The target is an Hpt domain protein from Planctomycetota.

Target sequence: MTSTTTTNSSIIDYDELIDRMMGSAAMASRMLKRFVETARVDCDDLESTVRLGDKSTLSSLAHRHKGTARTMAMPRVAEVAAELERRAHSDSTSELLGLVDELRQLHGEVSRIEEIGLSNLPCNQGREE

Starting minibinder sequence: SNEEKLEKLAKEKGLSEEEQELLEKVIQKYQKGAKRNGFDLDWFLEFLIDVLEDDPDEFPKFLRRLVRYFAR

Predicted structure:
């Protein structure tokens, strides 16, 4: 049990993400945009696979999504994907769909962060005063 | 593989031999990083392919930034 999960106020570790892009905030933003654009399709694929009962494909897709989330420095997303991978063969369809819904909620948070974005820092506006 | 796709696309988009060598160095560096922390190299290479397809003029600039960063 770690307290770091309760103190993490950001779904994305921005410092780590930018560090992986070697200090390029522009490329980190571009990578985040690509992740957001593909997240809905990824969740749709996971859901469809759950409904088909294809446990092996589900585990493989969840494994890939876990890796992508880790690449993007999104530990909470990776944790839910890891649970989906681990529970793919044991849980009911309803329980697995619940995990996919958790992923969709997290991706909604990520999408809102992407819309605000590193390129839209409010400190540069002055007038909004 | 995504490595082969990226290298082939770099040639098609007109990257110089020097820029292609830079690309190889960048790929190797991220391959080493992929062994740590579950980094998804295939996903990252797909991202690089998208950048090269969408912004071929910006891709070599990004490569040069990465190589200089590695050399620090």

All structures and binding outcomes here are computed predictions, not measurements.

## Variant 1: D54E

D54E, placed in the starting binder, leaves predicted binding about where it was. D54, on helix 3, only grazes target R30. Glutamate offers the same charge with a longer reach, but the variant cannot be placed reliably enough to show whether it uses that reach. The starting design remains the current lead.

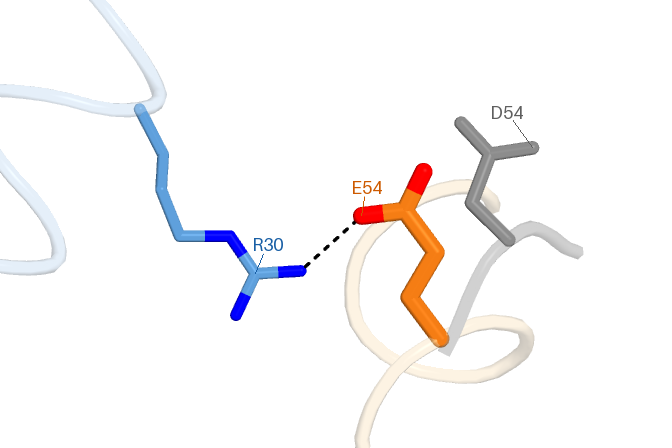
D54E beside target R30, with the old side chain gray, the new one orange and target residues blue. The close-ups each come from a single predicted structure, whose polar contacts are dashed; some don't hold up in repeat predictions, and the text doesn't count them.

## Variant 2: W43Y

W43Y leaves the design an equally good binder in the prediction, and is not kept. W43, on helix 3, lies against target M31, R34, F35, T68, T71 and M72. The smaller tyrosine gives up R34 and T71 but hydrogen-bonds to the backbone of F35, which may offset the loss.

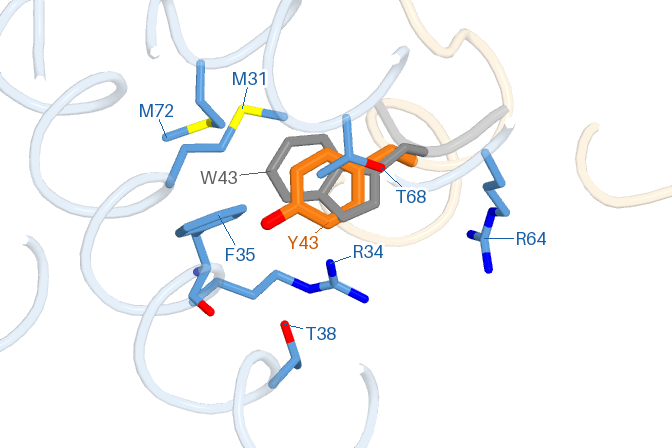
W43Y with target M31, R34, F35, T68 and M72.

## Variant 3: D50F

D50F weakens predicted affinity. D50, on helix 3, forms a salt bridge with target R34. The variant's pose is uncertain, but phenylalanine cannot pair charges with arginine, so losing that bridge is a likely cost.

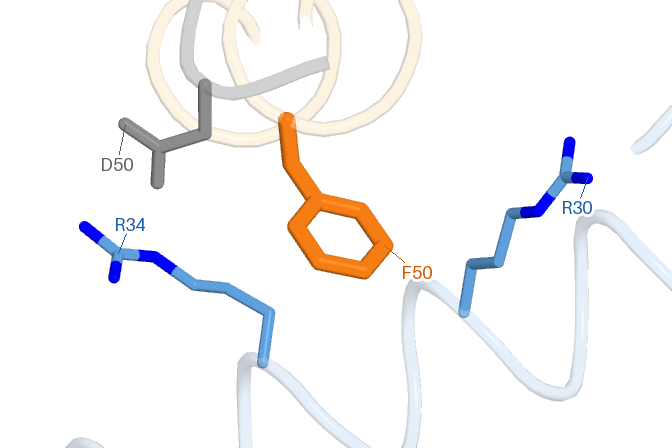
D50F with target R30 and R34.

## Variant 4: Y30Q+F39S+W43Q

For Y30Q+F39S+W43Q, the computed effect on binding is unfavorable. In the current lead, Y30 on helix 2 meets target M21, F39 in the following loop meets target R20 and T71, and W43 covers the patch around target M31. Replacing these rings with smaller polar groups plausibly removes much of the buried surface. No dependable pose emerges, and the blame cannot be divided.

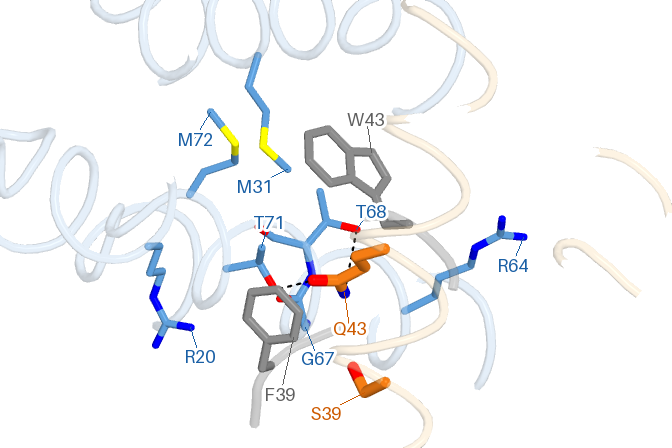
W43Q and F39S with target R20, M31, T68, T71 and M72.

## Variant 5: F39T

F39T appears to compromise predicted binding. The variant's contacts are unresolved, but a short, branched threonine probably cannot cover target R20 and T71 as the phenylalanine ring does.

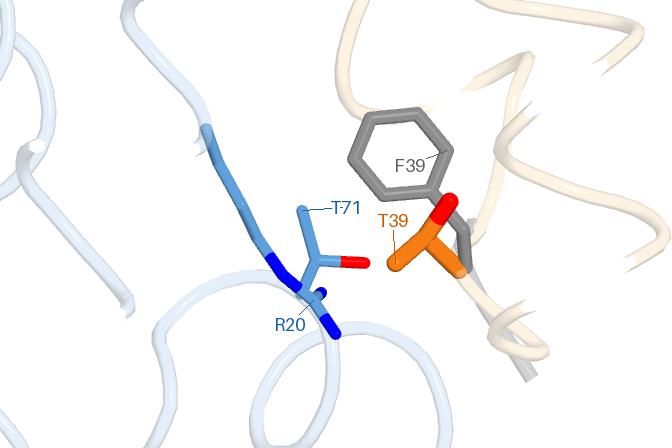
F39T, laid onto the earlier design's pose, with target R20 and T71.

## Variant 6: F39Y

F39Y, placed in the current lead, leaves modelled binding essentially unchanged and is not adopted. Its pose is also uncertain, so contact with target R20 and T71 cannot be confirmed. Comparison with threonine suggests that a large ring matters here and that an added hydroxyl is tolerated.

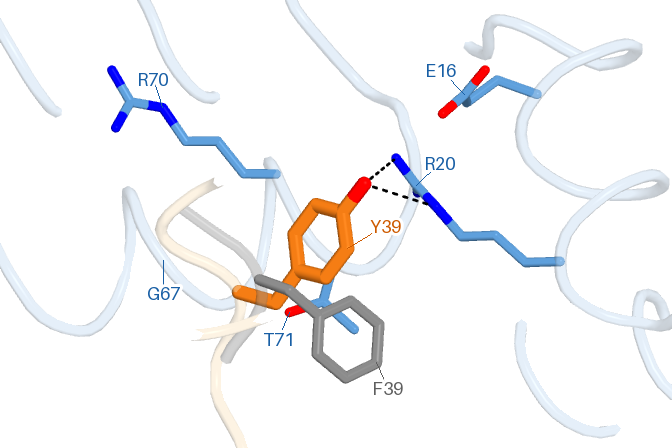
F39Y with target R20, G67, R70 and T71.

## Variant 7: F47L

F47L leaves the design a weaker predicted binder. F47, on helix 3, rests against target M27, R30, M31 and R34. Methionines and the aliphatic stems of arginines suit a broad aromatic face. Leucine is hydrophobic but smaller and not flat, so it may fit less well, though there is no reliable pose to check.

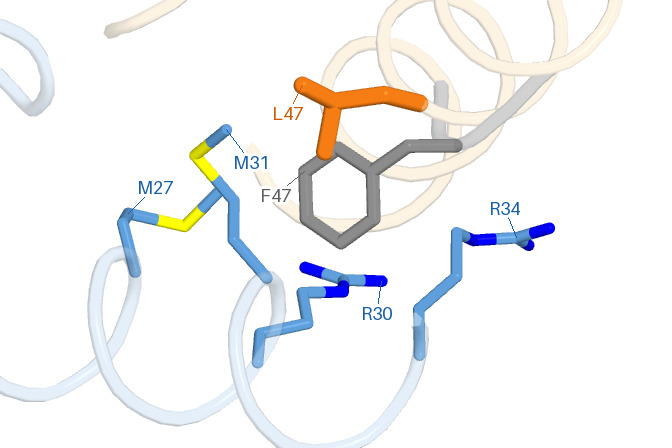
F47L with target M27, R30, M31 and R34.

## Variant 8: D40N

D40N greatly improves predicted affinity. D40, in the loop before helix 3, hydrogen-bonds to target T68 and, through a backbone bond, to T71. Asparagine keeps both, bonds to the backbone of target R64, and settles against G67 and T68, with a main-chain-to-main-chain bond to G67.

The amide can donate a hydrogen bond to a backbone carbonyl, which a carboxylate cannot, and it costs less to bury. That probably lets the loop sit closer. This variant becomes the current lead.

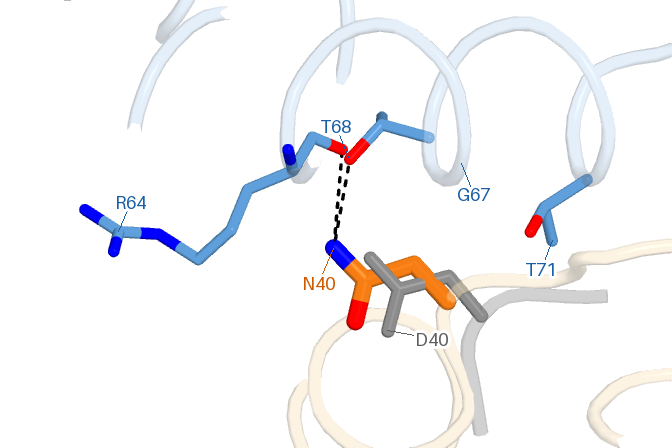
D40N with target R64, G67, T68 and T71.

## Variant 9: N37H+F39L+F62Y

N37H+F39L+F62Y has an unfavorable effect on computed binding. Position 37, on helix 2, only brushes target R70 either way. L39 keeps target R20 and R70 but loses T71, while Y62, on helix 4, keeps target M21 and M27 but loses M22. Either loss could matter, and this combination cannot separate them.

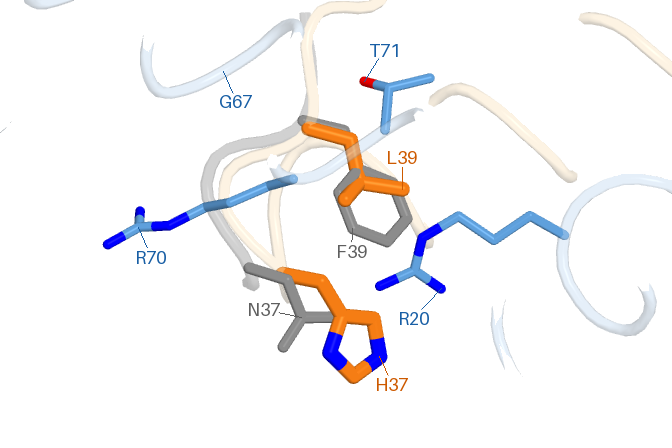
F39L and N37H with target R20, G67, R70 and T71.

## Variant 10: Y30A

Y30A appears to compromise predicted binding severely. In the current lead, Y30 leans on target R20 and hydrogen-bonds to its backbone. Alanine has neither the ring nor the hydroxyl, and the complex no longer has a trustworthy pose. Y30 therefore looks like an anchor.

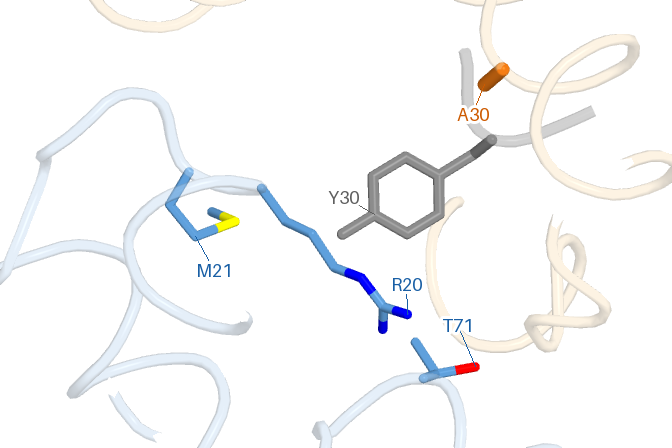
Y30A with target R20, M21 and T71.

## Variant 11: N37H+D54E+F70V

N37H+D54E+F70V shifts predicted binding strongly in the favorable direction. E54 forms a salt bridge with target R30, where D54 has no lasting contact. H37 still only skims target R70, and binder position 70, near the C-terminus, makes no stable contact before or after.

The bridge is the visible gain, but D54E alone is neutral in the starting design, so it cannot simply take the credit. All three substitutions pass into the current lead.

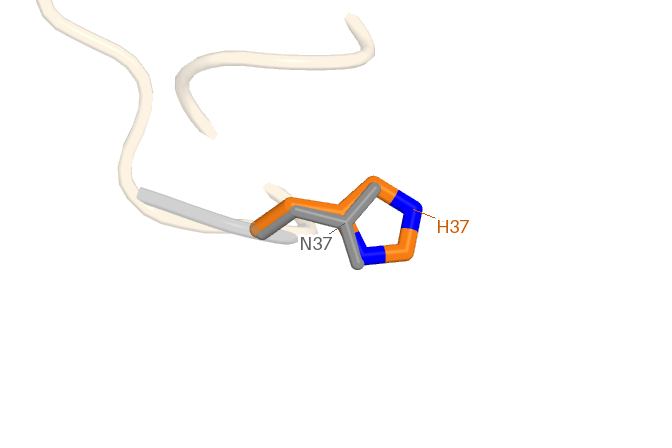
N37H, with no target residue close enough to be drawn.

## Variant 12: D55N+R65Y+Y69L

D55N+R65Y+Y69L leaves the design a much weaker predicted binder. D55, in the loop after helix 3, pairs with target R30. On helix 4, R65 hydrogen-bonds to the backbone of target M22 and G23, and Y69 bonds to target D19; both also lie against M22. The substitutions remove the negative charge, the guanidinium and the Y69 hydroxyl together. With the new pose undetermined, their separate costs are unknown.

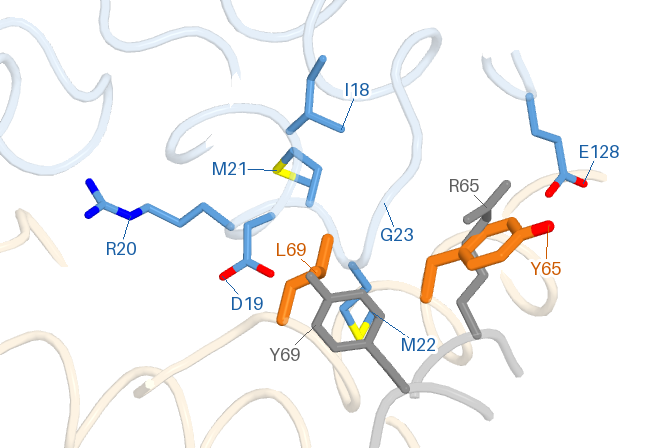
Y69L and R65Y, laid onto the earlier design's pose, with target D19, M21, M22 and G23.

## Variant 13: F44V

F44V improves predicted affinity. F44, on helix 3, presses against target M21 and M31, whereas valine only lightly meets these and T71. Elsewhere, binder K29 gains contact with target M22, and W43 loses target T71. The contacts do not readily explain the gain, though a smaller side chain may relieve crowding. This variant becomes the current lead.

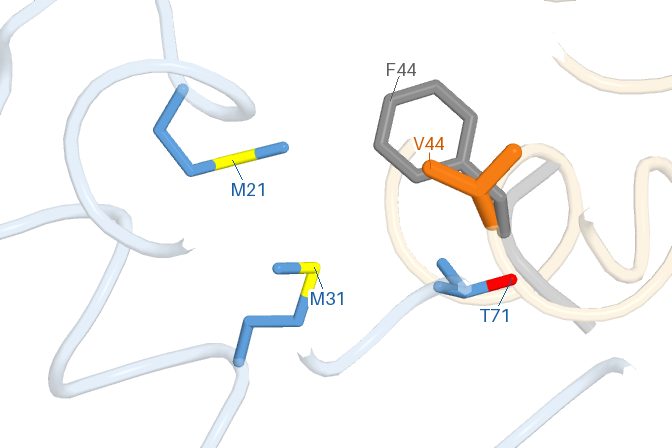
F44V with target M21, M31 and T71.

## Variant 14: F39L+F47G+F62Y

For F39L+F47G+F62Y, the modelled effect is strongly unfavorable. L39 retains target R20, R70 and T71. G47 scarcely reaches the surface F47 covers, and Y62 trades target M21 and M22 for contact and a hydrogen bond with S24. Binder Y30 also releases target R20, and N40 loses its bond to target R64. A cavity at position 47 is a plausible cause, but is not isolated here.

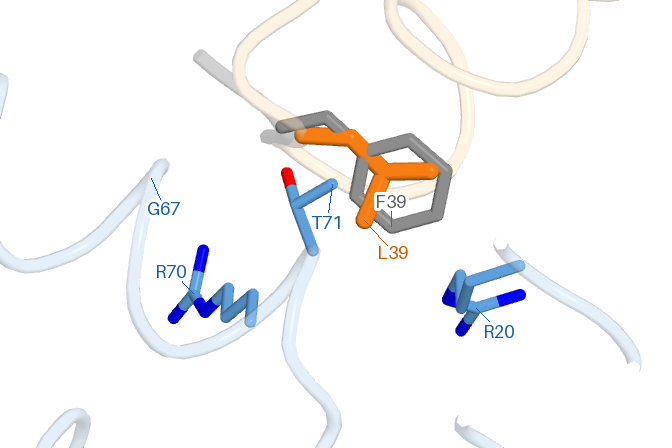
F39L with target R20, G67, R70 and T71.

## Variant 15: F62Y

F62Y alone appears to compromise predicted binding. Tyrosine touches target M21, M22 and M27 just as phenylalanine does. Binder W43 and V44 gain contact with target T71, while Y30 stops resting against target R20. A hydroxyl may be awkward among these methionines, though the local contacts do not show why.

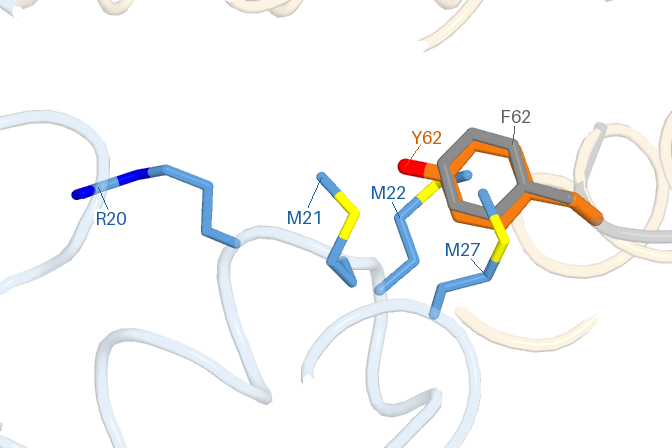
F62Y with target R20, M21, M22 and M27.

## Variant 16: L22D

L22D, placed in the current lead, shifts predicted binding sharply for the worse. Neither residue at this helix 2 position holds any lasting contact with the target. Yet binder N40 loses its bond to target R64, and R65 lets go of target M22. The effect is presumably indirect: aspartate is a poor helix former and may disturb packing within the binder.

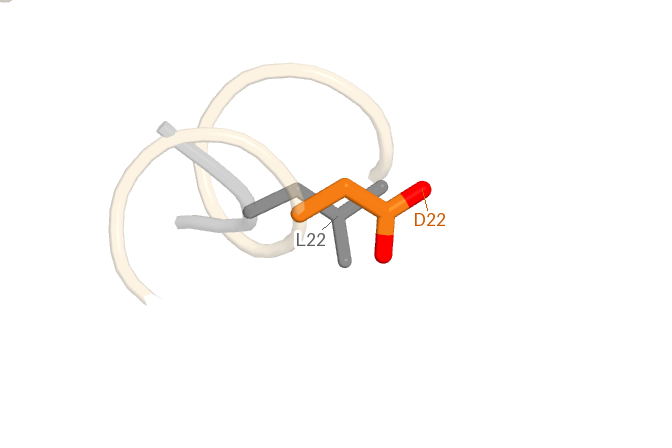
L22D, with no target residue near enough to be drawn.

## Variant 17: R36K+D50E+F62Y

R36K+D50E+F62Y leaves the design a weaker binder in the prediction. Position 36, on helix 2, stays clear of the target. E50 preserves the salt bridge to target R34 and also lies along it, and binder W43 gains a backbone hydrogen bond to that arginine. Y62 loses target M22. Because F62Y is unfavorable alone, it could account for the decline, leaving the other substitutions unjudged.

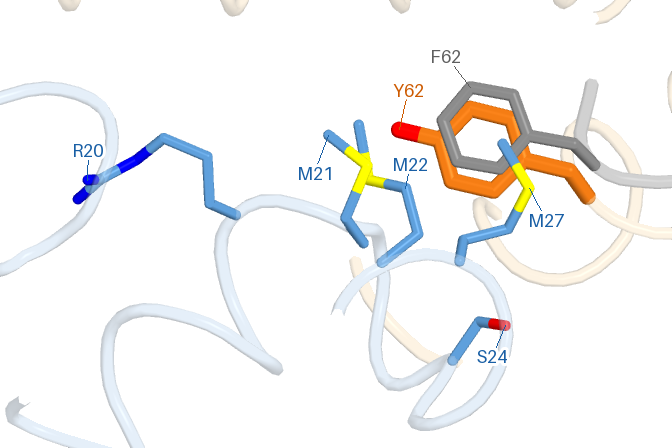
F62Y with target M21, M22, S24 and M27.

## Variant 18: F47E

F47E greatly weakens predicted affinity. Glutamate forms salt bridges with target R30 and R34 and still touches M27 and M31, but loses M21. Binder Y30 moves from target R20 toward M21 and M22, and F39 loses target R70. The new charge pairs apparently cannot repay the loss of a ring and the placement of a carboxylate among methionines.

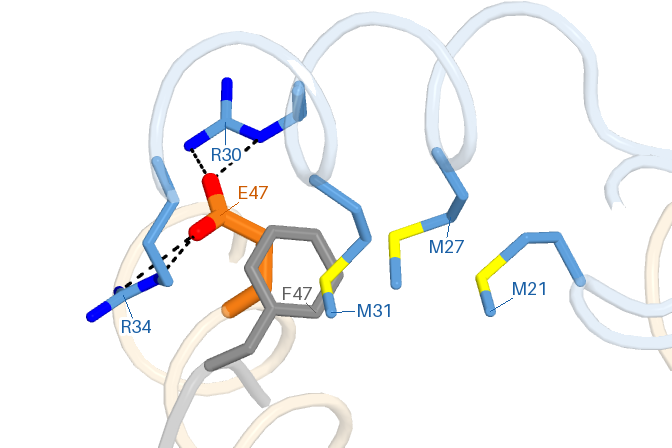
F47E with target M21, M27, R30, M31 and R34.

## Variant 19: F47Y

F47Y has a strongly unfavorable effect on computed binding. Tyrosine keeps most of the old contacts and hydrogen-bonds to target R30, but it too loses M21. Despite some gains elsewhere, binder Y30 no longer lies against target R20, N40 loses its bond to target R64, and W43 loses target M72. Accommodating the hydroxyl may displace the rest of the interface. Every replacement tried suggests a site closely fitted to phenylalanine.

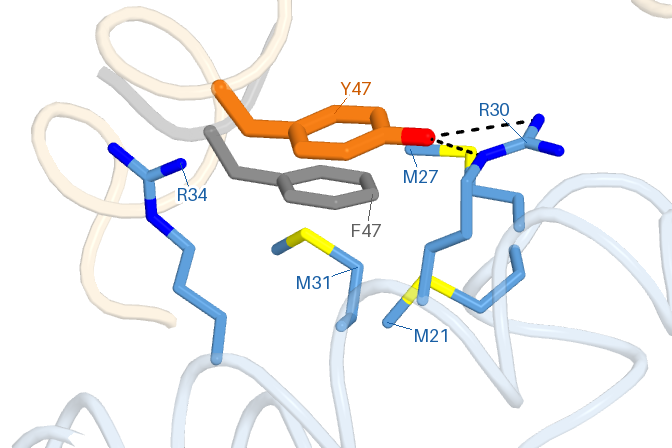
F47Y with target M21, M27, R30, M31 and R34.

## What the predictions favor

The best design is variant 13, which carries N37H+D40N+F44V+D54E+F70V. It is predicted to bind far better than the starting design, with a confidently modelled interface.

Final sequence: SNEEKLEKLAKEKGLSEEEQELLEKVIQKYQKGAKRHGFNLDWVLEFLIDVLEEDPDEFPKFLRRLVRYVAR

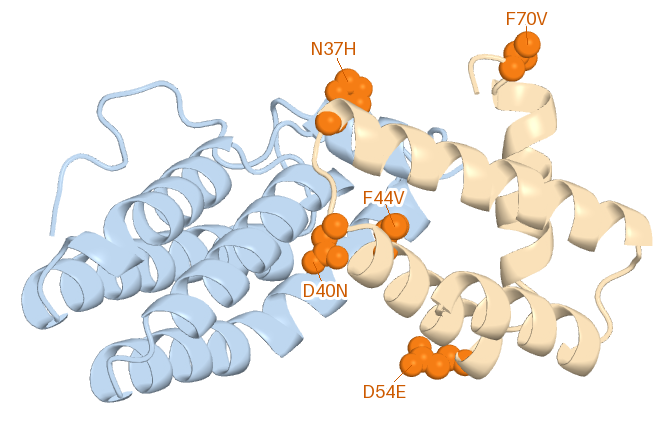
The final complex, with the target pale blue, the binder pale orange and side chains that differ from the start as orange spheres.

The predictions favor aromatic cover for the target's methionine-rich surface. Binder F47 and F62 fare best as phenylalanine, position 43 accepts tryptophan or tyrosine, and position 44 does better with valine than phenylalanine. Near target R20, the models favor Y30 and an aromatic ring at position 39.

Among polar contacts, the clearest preference is for neutral asparagine at binder position 40, bonding to the target helix from R64 to T71. Acidic D50, E54 and D55 meet target R34 and R30, while binder R65 and Y69 hold the target stretch from D19 to S24. Of these last five, only D50 is shown by a single substitution to matter.

The predictions argue against shrinking binder Y30, F39 or F47, adding a hydroxyl at 47 or 62, and placing an acid at 47 or in place of L22, even though L22 lies off the interface. On this target, an extra salt bridge or hydrogen bond is not expected to help if it costs the hydrophobic fit.